# Reshaping a minibinder against a DUF2853 family protein

The surface this binder covers on its target, a DUF2853 family protein, is mostly helical. At its centre, small glycine, proline and alanine residues lie among isoleucines and a tyrosine. Around them are an asparagine, an aspartate and two positively charged patches, one near the N-terminus and one farther along the chain.

Target sequence: MGKRDDLIAQYAEDLKNKCGMEPDMDLLTKVTIGCGPAIYNADASTVASSQASELETVKEKFLMKKLGLADGPELMEAINKVIETYGKSERNKYRAVVYYMLTKHFGKEAVYG

The minibinder has 86 residues and meets this surface with its second and third helices.

Starting binder sequence: GLEEELDKLSDKELYELIWKLYERLVEAKEKEKTKKVKRAMKKAKKAVLKFQDLYQTGGFPSPKAFRKGMKELIKILIEQLEKIAQ

Modelled complex:
């Protein structure tokens, strides 16, 4: 069992137990792979949701560039909703879990094939 | 040589190789906290993050540029693994 599979299992647990979602394991795996191997480093694998610049990066690099969404107020609204769902006090908000929830929110699963 | 071996791999295989090489570096850091391993990991992490930023933001202008970027990153990762082994 490789480190990537261990992380995916951890992300599935968070989706189920903290976010109230039954994980689609195929989508979660594809989202995790798309995040890249830097997720093996804790600082790159989490979203620091208390930093506005981090949330702007999620909007610009993920929602707009990766998912192809046009800029608009609904982008940051969705990011804030995902952060609240995960729990504002949760210290380890994993990037792959945030990205998975945003992908489901906007119905952009097809980006991952 | 290495370039010739990498030219035999598909883009998907090159990307998976990046994951495997970086995993080996992370595992080495977990086993040894020496200055040599920390330096190698710092350099590898910087290279991986730079590549990922370009990949995620569409900064590669062509499929050939993406493939070249992957081969360059693989060479860096192998170099760092070799330094740890010395």
């Amino acid at each position: 069992m490789g480190k990537r599979d261990d992380l995916i299992a951890q992300y599935a647990e968070d989706l189920k137990n903290k976010c109230g979602m039954e994980p689609d394991m195929d989508l979660l795996t594809k989202v995790t792979i798309g995040c890249g191997p830097a997720i093996y480093n804790a600082d790159a694998s989490t979203v620091a949701s208390s930093q506005a610049s981090e949330l702007e990066t999620v909007k610009e690099k993920f929602l707009m560039k990766k998912l192809g969404l046009a800029d608009g107020p609904e982008l940051m609204e969705a990011i804030n909703k995902v952060i609240e769902t995960y729990g504002k006090s949760e210290r380890n908000k994993y990037r792959a879990v945030v990205y998975y929830m945003l992908t489901k929110h906007f119905g952009k699963e097809a980006v991952y094939g | 040589g290495l370039e010739e071996e990498l030219d035999k791999l598909s883009d998907k295989e090159l990307y998976e190789l990046i994951w495997k090489l970086y995993e080996r570096l992370v595992e080495a850091k977990e086993k040894e906290k020496t200055k040599k391993v920390k330096r190698a990991m710092k350099k590898a992490k910087k290279a991986v993050l730079k590549f990922q930023d370009l990949y995620q933001t569409g900064g590669f202008p062509s499929p050939k540029a993406f493939r070249k970027g992957m081969k360059e990153l693989i060479k860096i990762l192998i170099e760092q693994l070799e330094k740890i082994a010395q």

Each round makes substitutions in the current lead, the best design so far. All structures and changes in binding are computed predictions, unconfirmed by measurement.

## Round 1: L49I and Q52L

On binder helix 3, Leu49 rests against target Ala38, while Gln52 hydrogen-bonds to the target backbone at Cys35 and Ala38. With L49I and Q52L, the modelled interface is likely worse than that of the starting design, which stays the lead.

Ile49 only grazes target Ala38, and Leu52 packs without hydrogen bonding. Losing the glutamine amide may leave backbone groups unpartnered, though either substitution could be responsible.

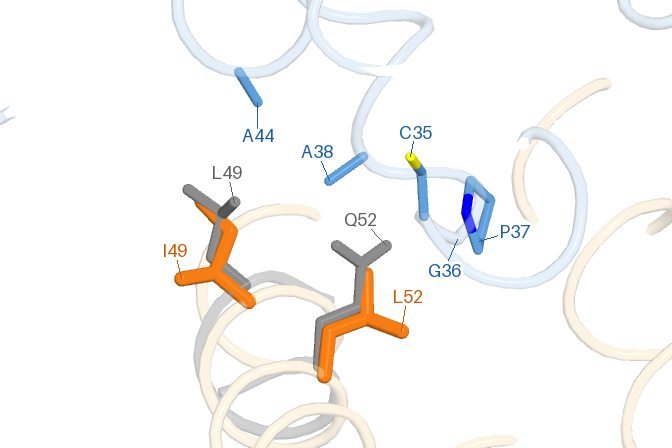
Q52L and L49I near target Cys35 to Ala38, with old side chains gray, new ones orange and target residues blue. In every panel, a dashed line is a polar contact in that particular model; some don't hold up in repeat predictions, and the text doesn't count them.

## Round 2: W19M and Q52L

Binder Trp19, on helix 2, spreads across target Arg4, Ile33, Gly36, Pro37, Ile39 and Tyr40. Consider W19M, with Q52L again removing the backbone-binding amide: the pair is predicted to worsen binding greatly.

No reliable bound arrangement emerges. A slender methionine probably cannot cover the surface that a broad indole ring does.

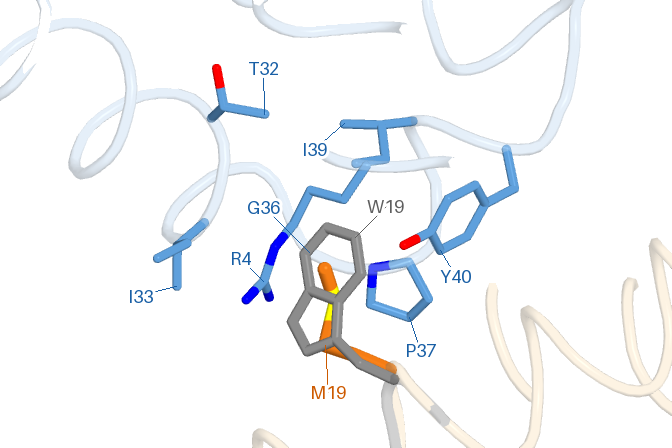
W19M among target Arg4, Ile33, Pro37 and Tyr40.

## Round 3: W19V and E23I

W19V shrinks the same tryptophan, and E23I replaces a helix 2 glutamate that touches target Tyr40 and hydrogen-bonds to the backbone of target Lys3. If tested, this variant is expected to fall far behind the current lead.

Its placement is uncertain. Short, branched valine would cover little of the tryptophan's patch, and isoleucine's side chain cannot hydrogen-bond, so both may contribute.

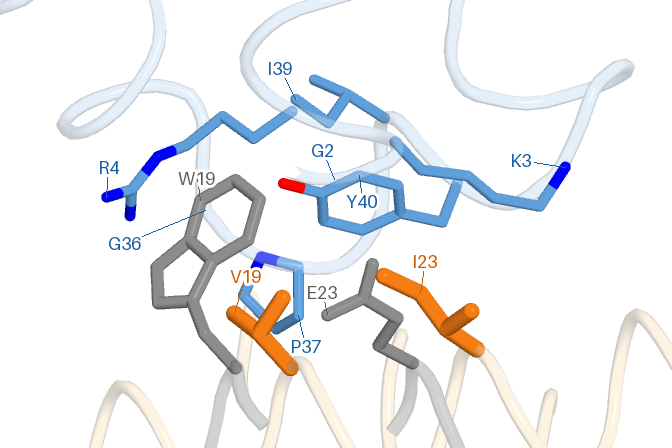
W19V and E23I near target Lys3, Arg4, Pro37 and Tyr40.

## Round 4: Y15F and Q56M

Binder Tyr15, on helix 2, and Gln56, on helix 3, hydrogen-bond to the target backbone at Ile33 and Cys35 respectively. Versus the current lead, Y15F with Q56M is predicted to bind about equally well, and the lead is unchanged.

Phe15 still leans on target Ile33, while Met56 makes only glancing contact. Binder Glu23 and Tyr55 gain hydrogen bonds to target Tyr40 and the Gly34 backbone, and binder Lys45 loses its salt bridge. Gains and losses may cancel.

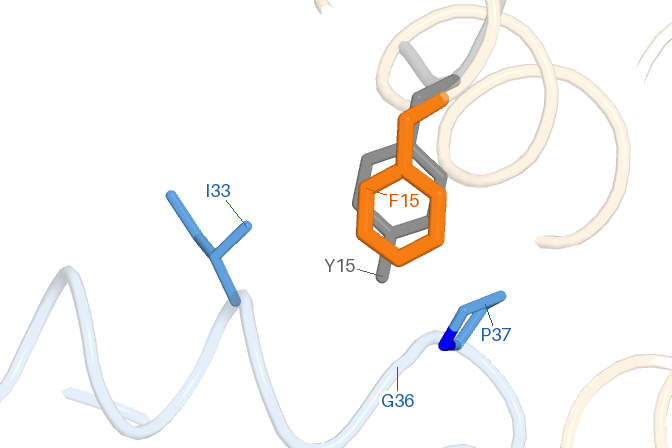
Y15F beside target Ile33, Gly36 and Pro37.

## Round 5: Y15R and Y22M

Y15R removes the ring on target Ile33. Y22M removes another helix 2 ring, which touches target Pro37 and Tyr40 and hydrogen-bonds to target Asn41. The computed interface is likely worse than the current lead's.

Arg15 hardly reaches the target, Met22 loses touch with Asn41, and binder Gln52 gives up its backbone bonds. The rigid rings may help seat the neighbouring helix too.

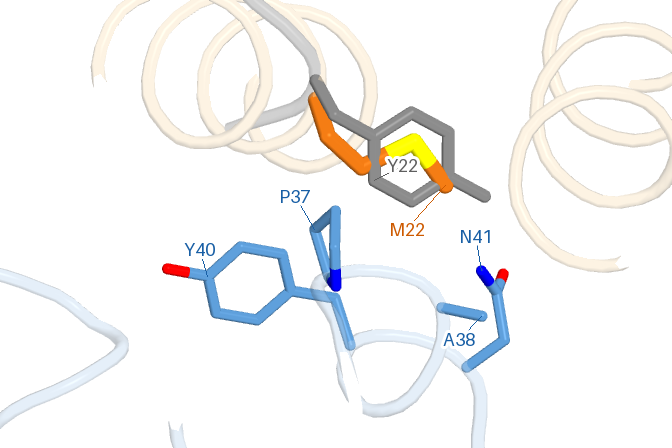
Y22M facing target Pro37, Tyr40 and Asn41.

## Round 6: E16R and E30N

Binder Glu16 and Glu30, far apart on helix 2, form salt bridges with target Arg4 and Lys3 respectively. Consider E16R with E30N, a combination predicted to weaken binding sharply.

Arg16 finds no lasting partner, and Asn30 merely brushes target Lys3. Reversing one charge and removing another probably spoils the match to this positive patch.

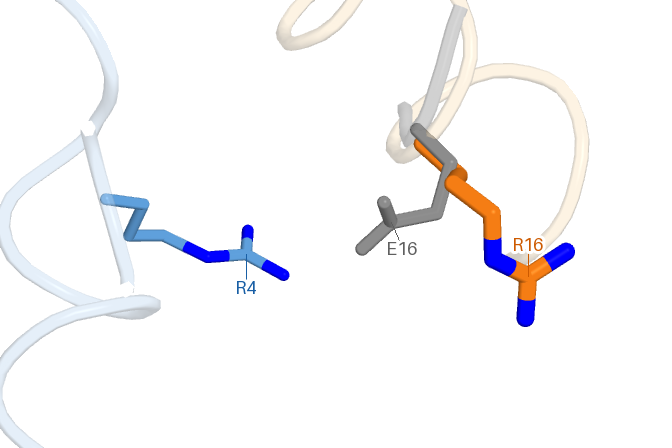
E16R with target Arg4.

## Round 7: K45Y and V48L

On binder helix 3, Lys45 touches target Asn41 and forms a salt bridge with target Asp43, while Val48 meets target Ala38. If K45Y and V48L are tested together, they are expected to come out ahead of the current lead. Both are carried forward.

Tyr45 lies against target Ala38 and Asn41 and hydrogen-bonds to Asp43. Leu48 reaches target Pro37 as well as Ala38, and binder Glu23 gains a hydrogen bond to target Tyr40. Fuller coverage of the small nonpolar residues plausibly outweighs the salt bridge and some packing lost nearby.

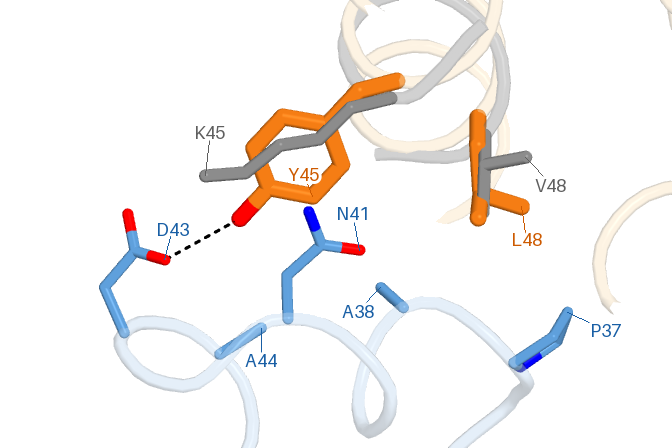
K45Y and V48L beside target Pro37, Ala38, Asn41 and Asp43.

## Round 8: Y15H and Y22H

Y15H and Y22H put smaller, more polar rings in place of the binder tyrosines that hydrogen-bond to target Ile33 and Asn41. Versus the new lead, the variant is predicted to bind far worse.

Both histidines still pack, but neither keeps its hydrogen bond, and binder Glu23 loses its bond to target Tyr40. Histidine is probably too short to stand in for tyrosine's hydroxyl.

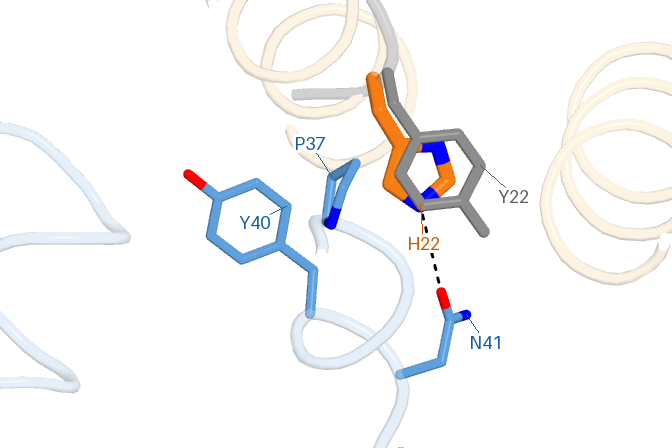
Y22H near target Pro37, Tyr40 and Asn41.

## Round 9: E27M and Q52K

Binder Glu27, on helix 2, lies against target Lys3, and binder Gln52 bonds to the target's Cys35 backbone. With E27M and Q52K, the modelled interface is likely much worse than the current lead's.

The binder shifts, and neither new residue holds a contact. Lost anchoring and extra positive charge near a basic surface could both matter.

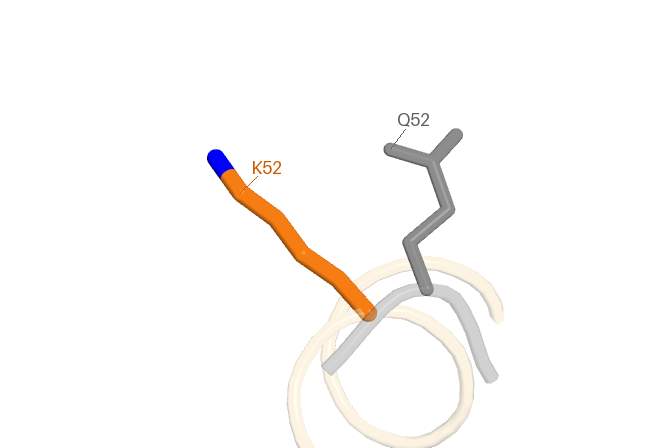
Q52K, with the old binder laid onto the new pose and no target residue close enough to draw.

## Round 10: Y22K and E27Y

Consider Y22K and E27Y, which replace the binder's ring on target Pro37 and Tyr40 and its acid beside target Lys3. Predicted binding drops steeply.

The binder cannot be placed with confidence, so contacts offer no explanation. Chemically, lysine seems a poor match for a patch of proline and tyrosine rings.

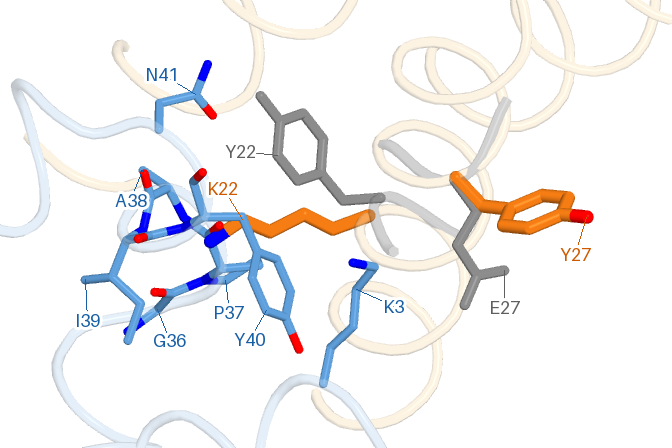
Y22K and E27Y laid onto the earlier design's pose, near target Lys3, Pro37, Tyr40 and Asn41.

## Round 11: W19F and Y45K

W19F trims the binder's ring over the central patch, and Y45K returns to lysine where tyrosine meets target Ala38, Asn41 and Asp43. If tested, the pair is expected to trail the current lead.

Phe19 touches the same residues as tryptophan did, while Lys45 regains its salt bridge but leaves target Ala38. The predicted setback is milder than in the Met19 and Val19 variants, suggesting that an aromatic ring preserves some of the fit, although the accompanying substitutions differ.

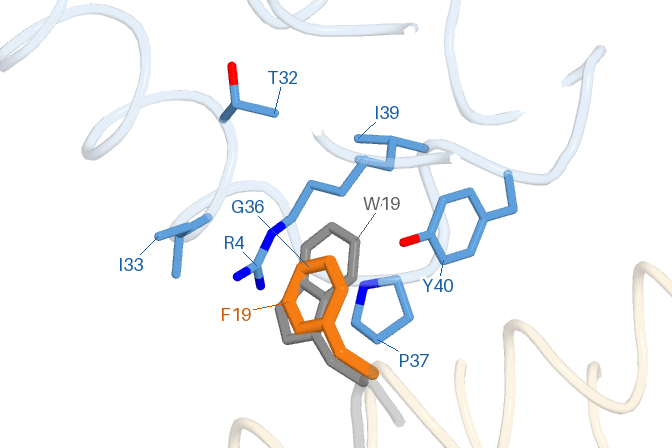
W19F among target Arg4, Ile33, Pro37 and Tyr40.

## Round 12: K33R and Y55K

Binder Lys33 sits in a loop without a regular target partner, and Tyr55, on helix 3, skims target Lys66. Versus the current lead, K33R with Y55K is predicted to bind better, and both substitutions are kept.

Arg33 also lacks a stable contact, and Lys55 sits near target Lys66, where like charges should repel. Binder Gln52 regains packing against target Gly36, but the contacts do not really explain the gain.

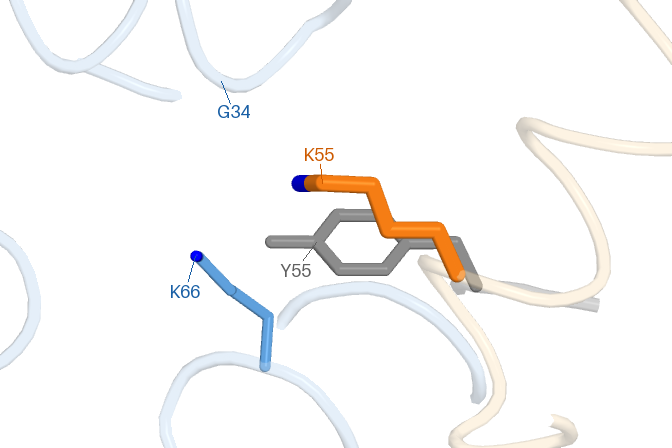
Y55K near target Gly34 and Lys66.

## Round 13: E32S and K75R

Neither binder Glu32, in a loop, nor Lys75, on helix 4, consistently touches the target. With E32S and K75R, the computed interface is likely on a par with that of the current lead, which is retained.

The replacements do not engage the target either, which probably explains why little changes.

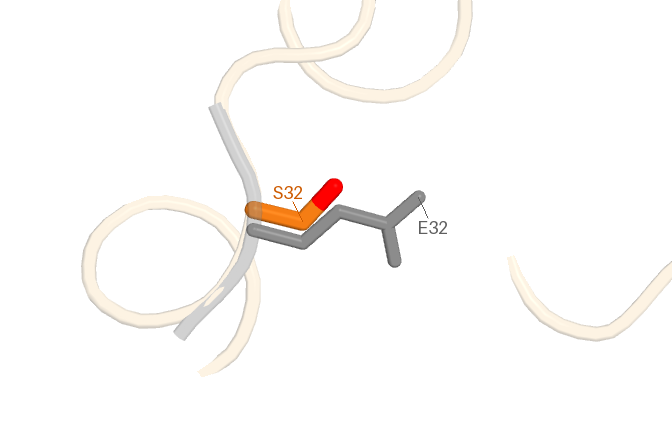
E32S, with no target residue close enough to draw.

## Round 14: Y15F and Y45F

In the current lead, Tyr15 hydrogen-bonds to the target's Ile33 backbone, and Tyr45 rests on target Ala38 and Asn41. Consider Y15F and Y45F, which remove both hydroxyls and are predicted to worsen binding substantially.

Phe15 packs without the hydrogen bond, and Phe45 loses target Ala38. Since Y15F was tolerated in round 4, suspicion falls on Y45F, but that round had a different background and possible compensating bonds.

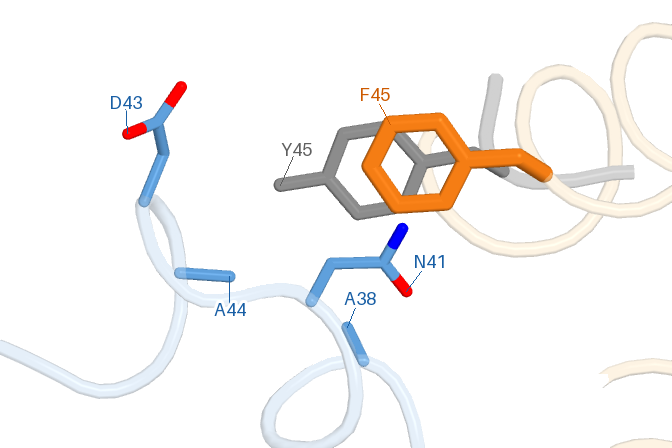
Y45F beside target Ala38, Asn41 and Asp43.

## Round 15: E27L and L48M

Binder Glu27 contacts target Lys3, and binder Leu48 covers target Pro37 and Ala38. If E27L and L48M are tested, the prediction puts them far behind the current lead.

Leu27 makes no dependable contact, and Met48 keeps only Pro37. Losing an acid beside the lysine and uncovering the alanine may each contribute.

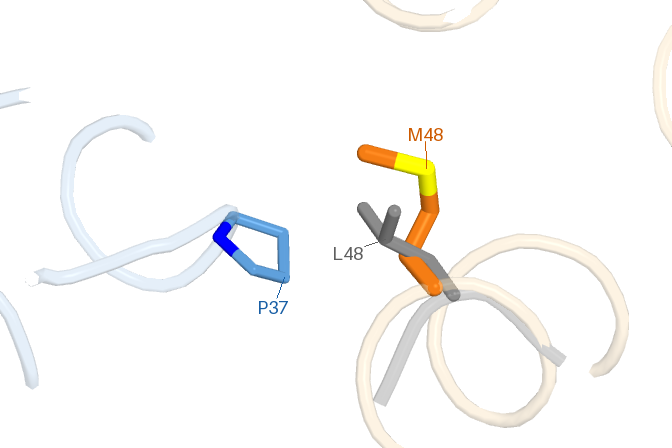
L48M near target Pro37, with the old binder laid onto the new pose.

## Round 16: Y45K and Q56E

Y45K removes the binder's ring from target Ala38 and Asn41, and Q56E puts an acid where Gln56 now touches target Lys61. Versus the current lead, the variant is modelled as binding worse.

Lys45 bridges to target Asp43, but Glu56 only grazes target Lys61 and Lys65, and binder Gln52 loses its bond to the Ala38 backbone. Complementary charges apparently do not repay the lost close contacts.

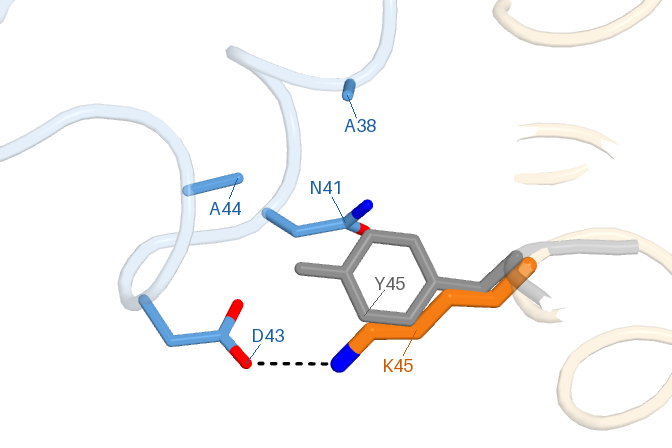
Y45K facing target Ala38, Asn41 and Asp43.

## Round 17: E30Q and Y45T

E30Q neutralizes the binder acid paired with target Lys3, while Y45T shortens the side chain over target Ala38 and Asn41. The predicted interface is likely far worse than the current lead's.

Gln30 offers Lys3 a hydrogen bond in place of the salt bridge, and Thr45 scarcely reaches Asn41. The likely costs are charge at one site and reach at the other.

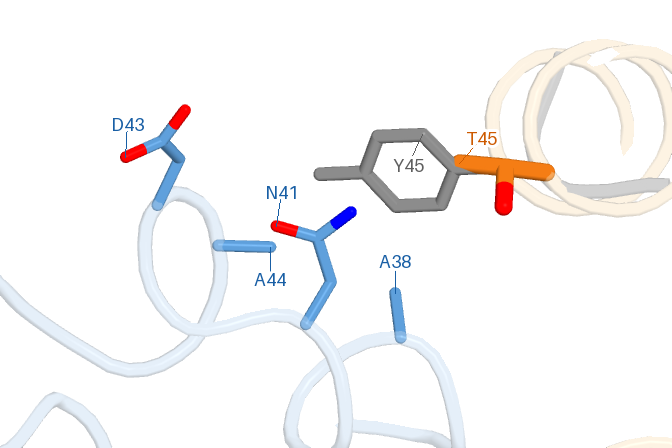
Y45T near target Ala38, Asn41 and Asp43.

## Round 18: E23K and Q52A

Binder Glu23 hydrogen-bonds to the target backbone at Lys3, as binder Gln52 does at Cys35 and Ala38. Consider E23K with Q52A, which is predicted to weaken binding severely.

No trustworthy complex emerges. Each helix probably loses a backbone anchor, and Lys23 would face an already positive patch.

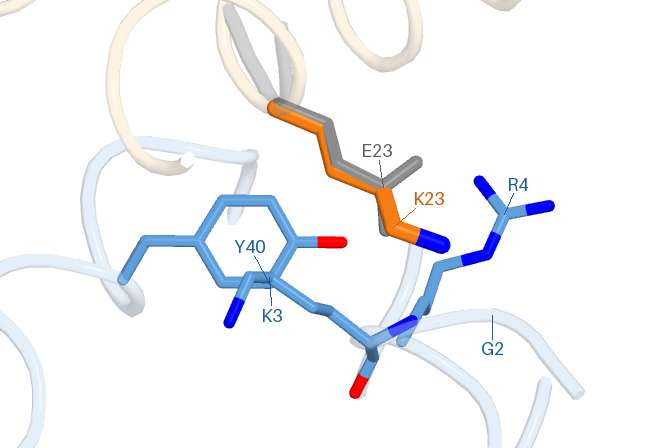
E23K laid onto the earlier design's pose, near target Lys3, Arg4 and Tyr40.

## The final design: K33R, K45Y, V48L and Y55K

The best design is the lead from round 12, which also carries the round 7 substitutions. It is predicted to bind far better than the starting design, and its interface is modelled with confidence.

Final binder sequence: GLEEELDKLSDKELYELIWKLYERLVEAKEKERTKKVKRAMKKAYKALLKFQDLKQTGGFPSPKAFRKGMKELIKILIEQLEKIAQ

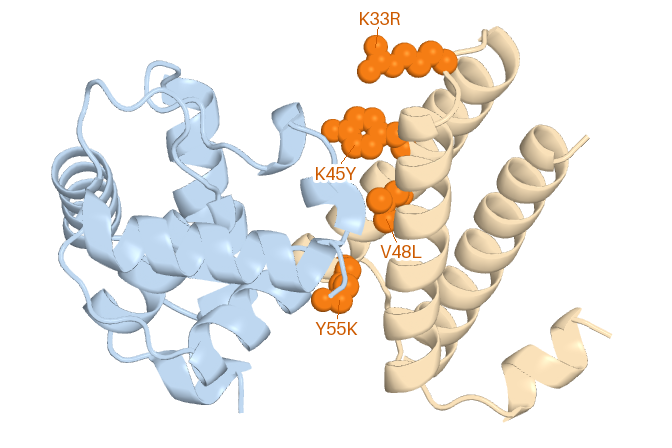
The whole final complex, with the target pale blue, the binder pale orange and side chains that differ from the start as orange spheres.

## What this target wants from a binder

The predictions favor broad aromatic side chains on binder helix 2. Trp19 covers the central patch, flanked by Tyr15 and Tyr22, whose hydroxyls reach the target's Ile33 backbone and Asn41. Along the same helix, they favor glutamates at positions 16, 23, 27 and 30, facing target Lys3 and Arg4.

On binder helix 3, they favor Tyr45 and Leu48 together over target Pro37, Ala38 and Asn41, with the amide of Gln52 bonding to the target backbone. Binder Val26, Asp53 and Thr57 also make contacts but were never varied. Arg33 and Lys55 are favored as a pair, for unclear reasons.

The predictions argue against shrinking the rings at binder positions 19, 22 and 45, neutralizing or reversing the helix 2 acids, and giving up the amide of Gln52. Because every substitution came with a partner, these preferences are best read as a pattern: cover the target's small central residues, partner its exposed backbone, and meet its positive N-terminal patch with negative charge.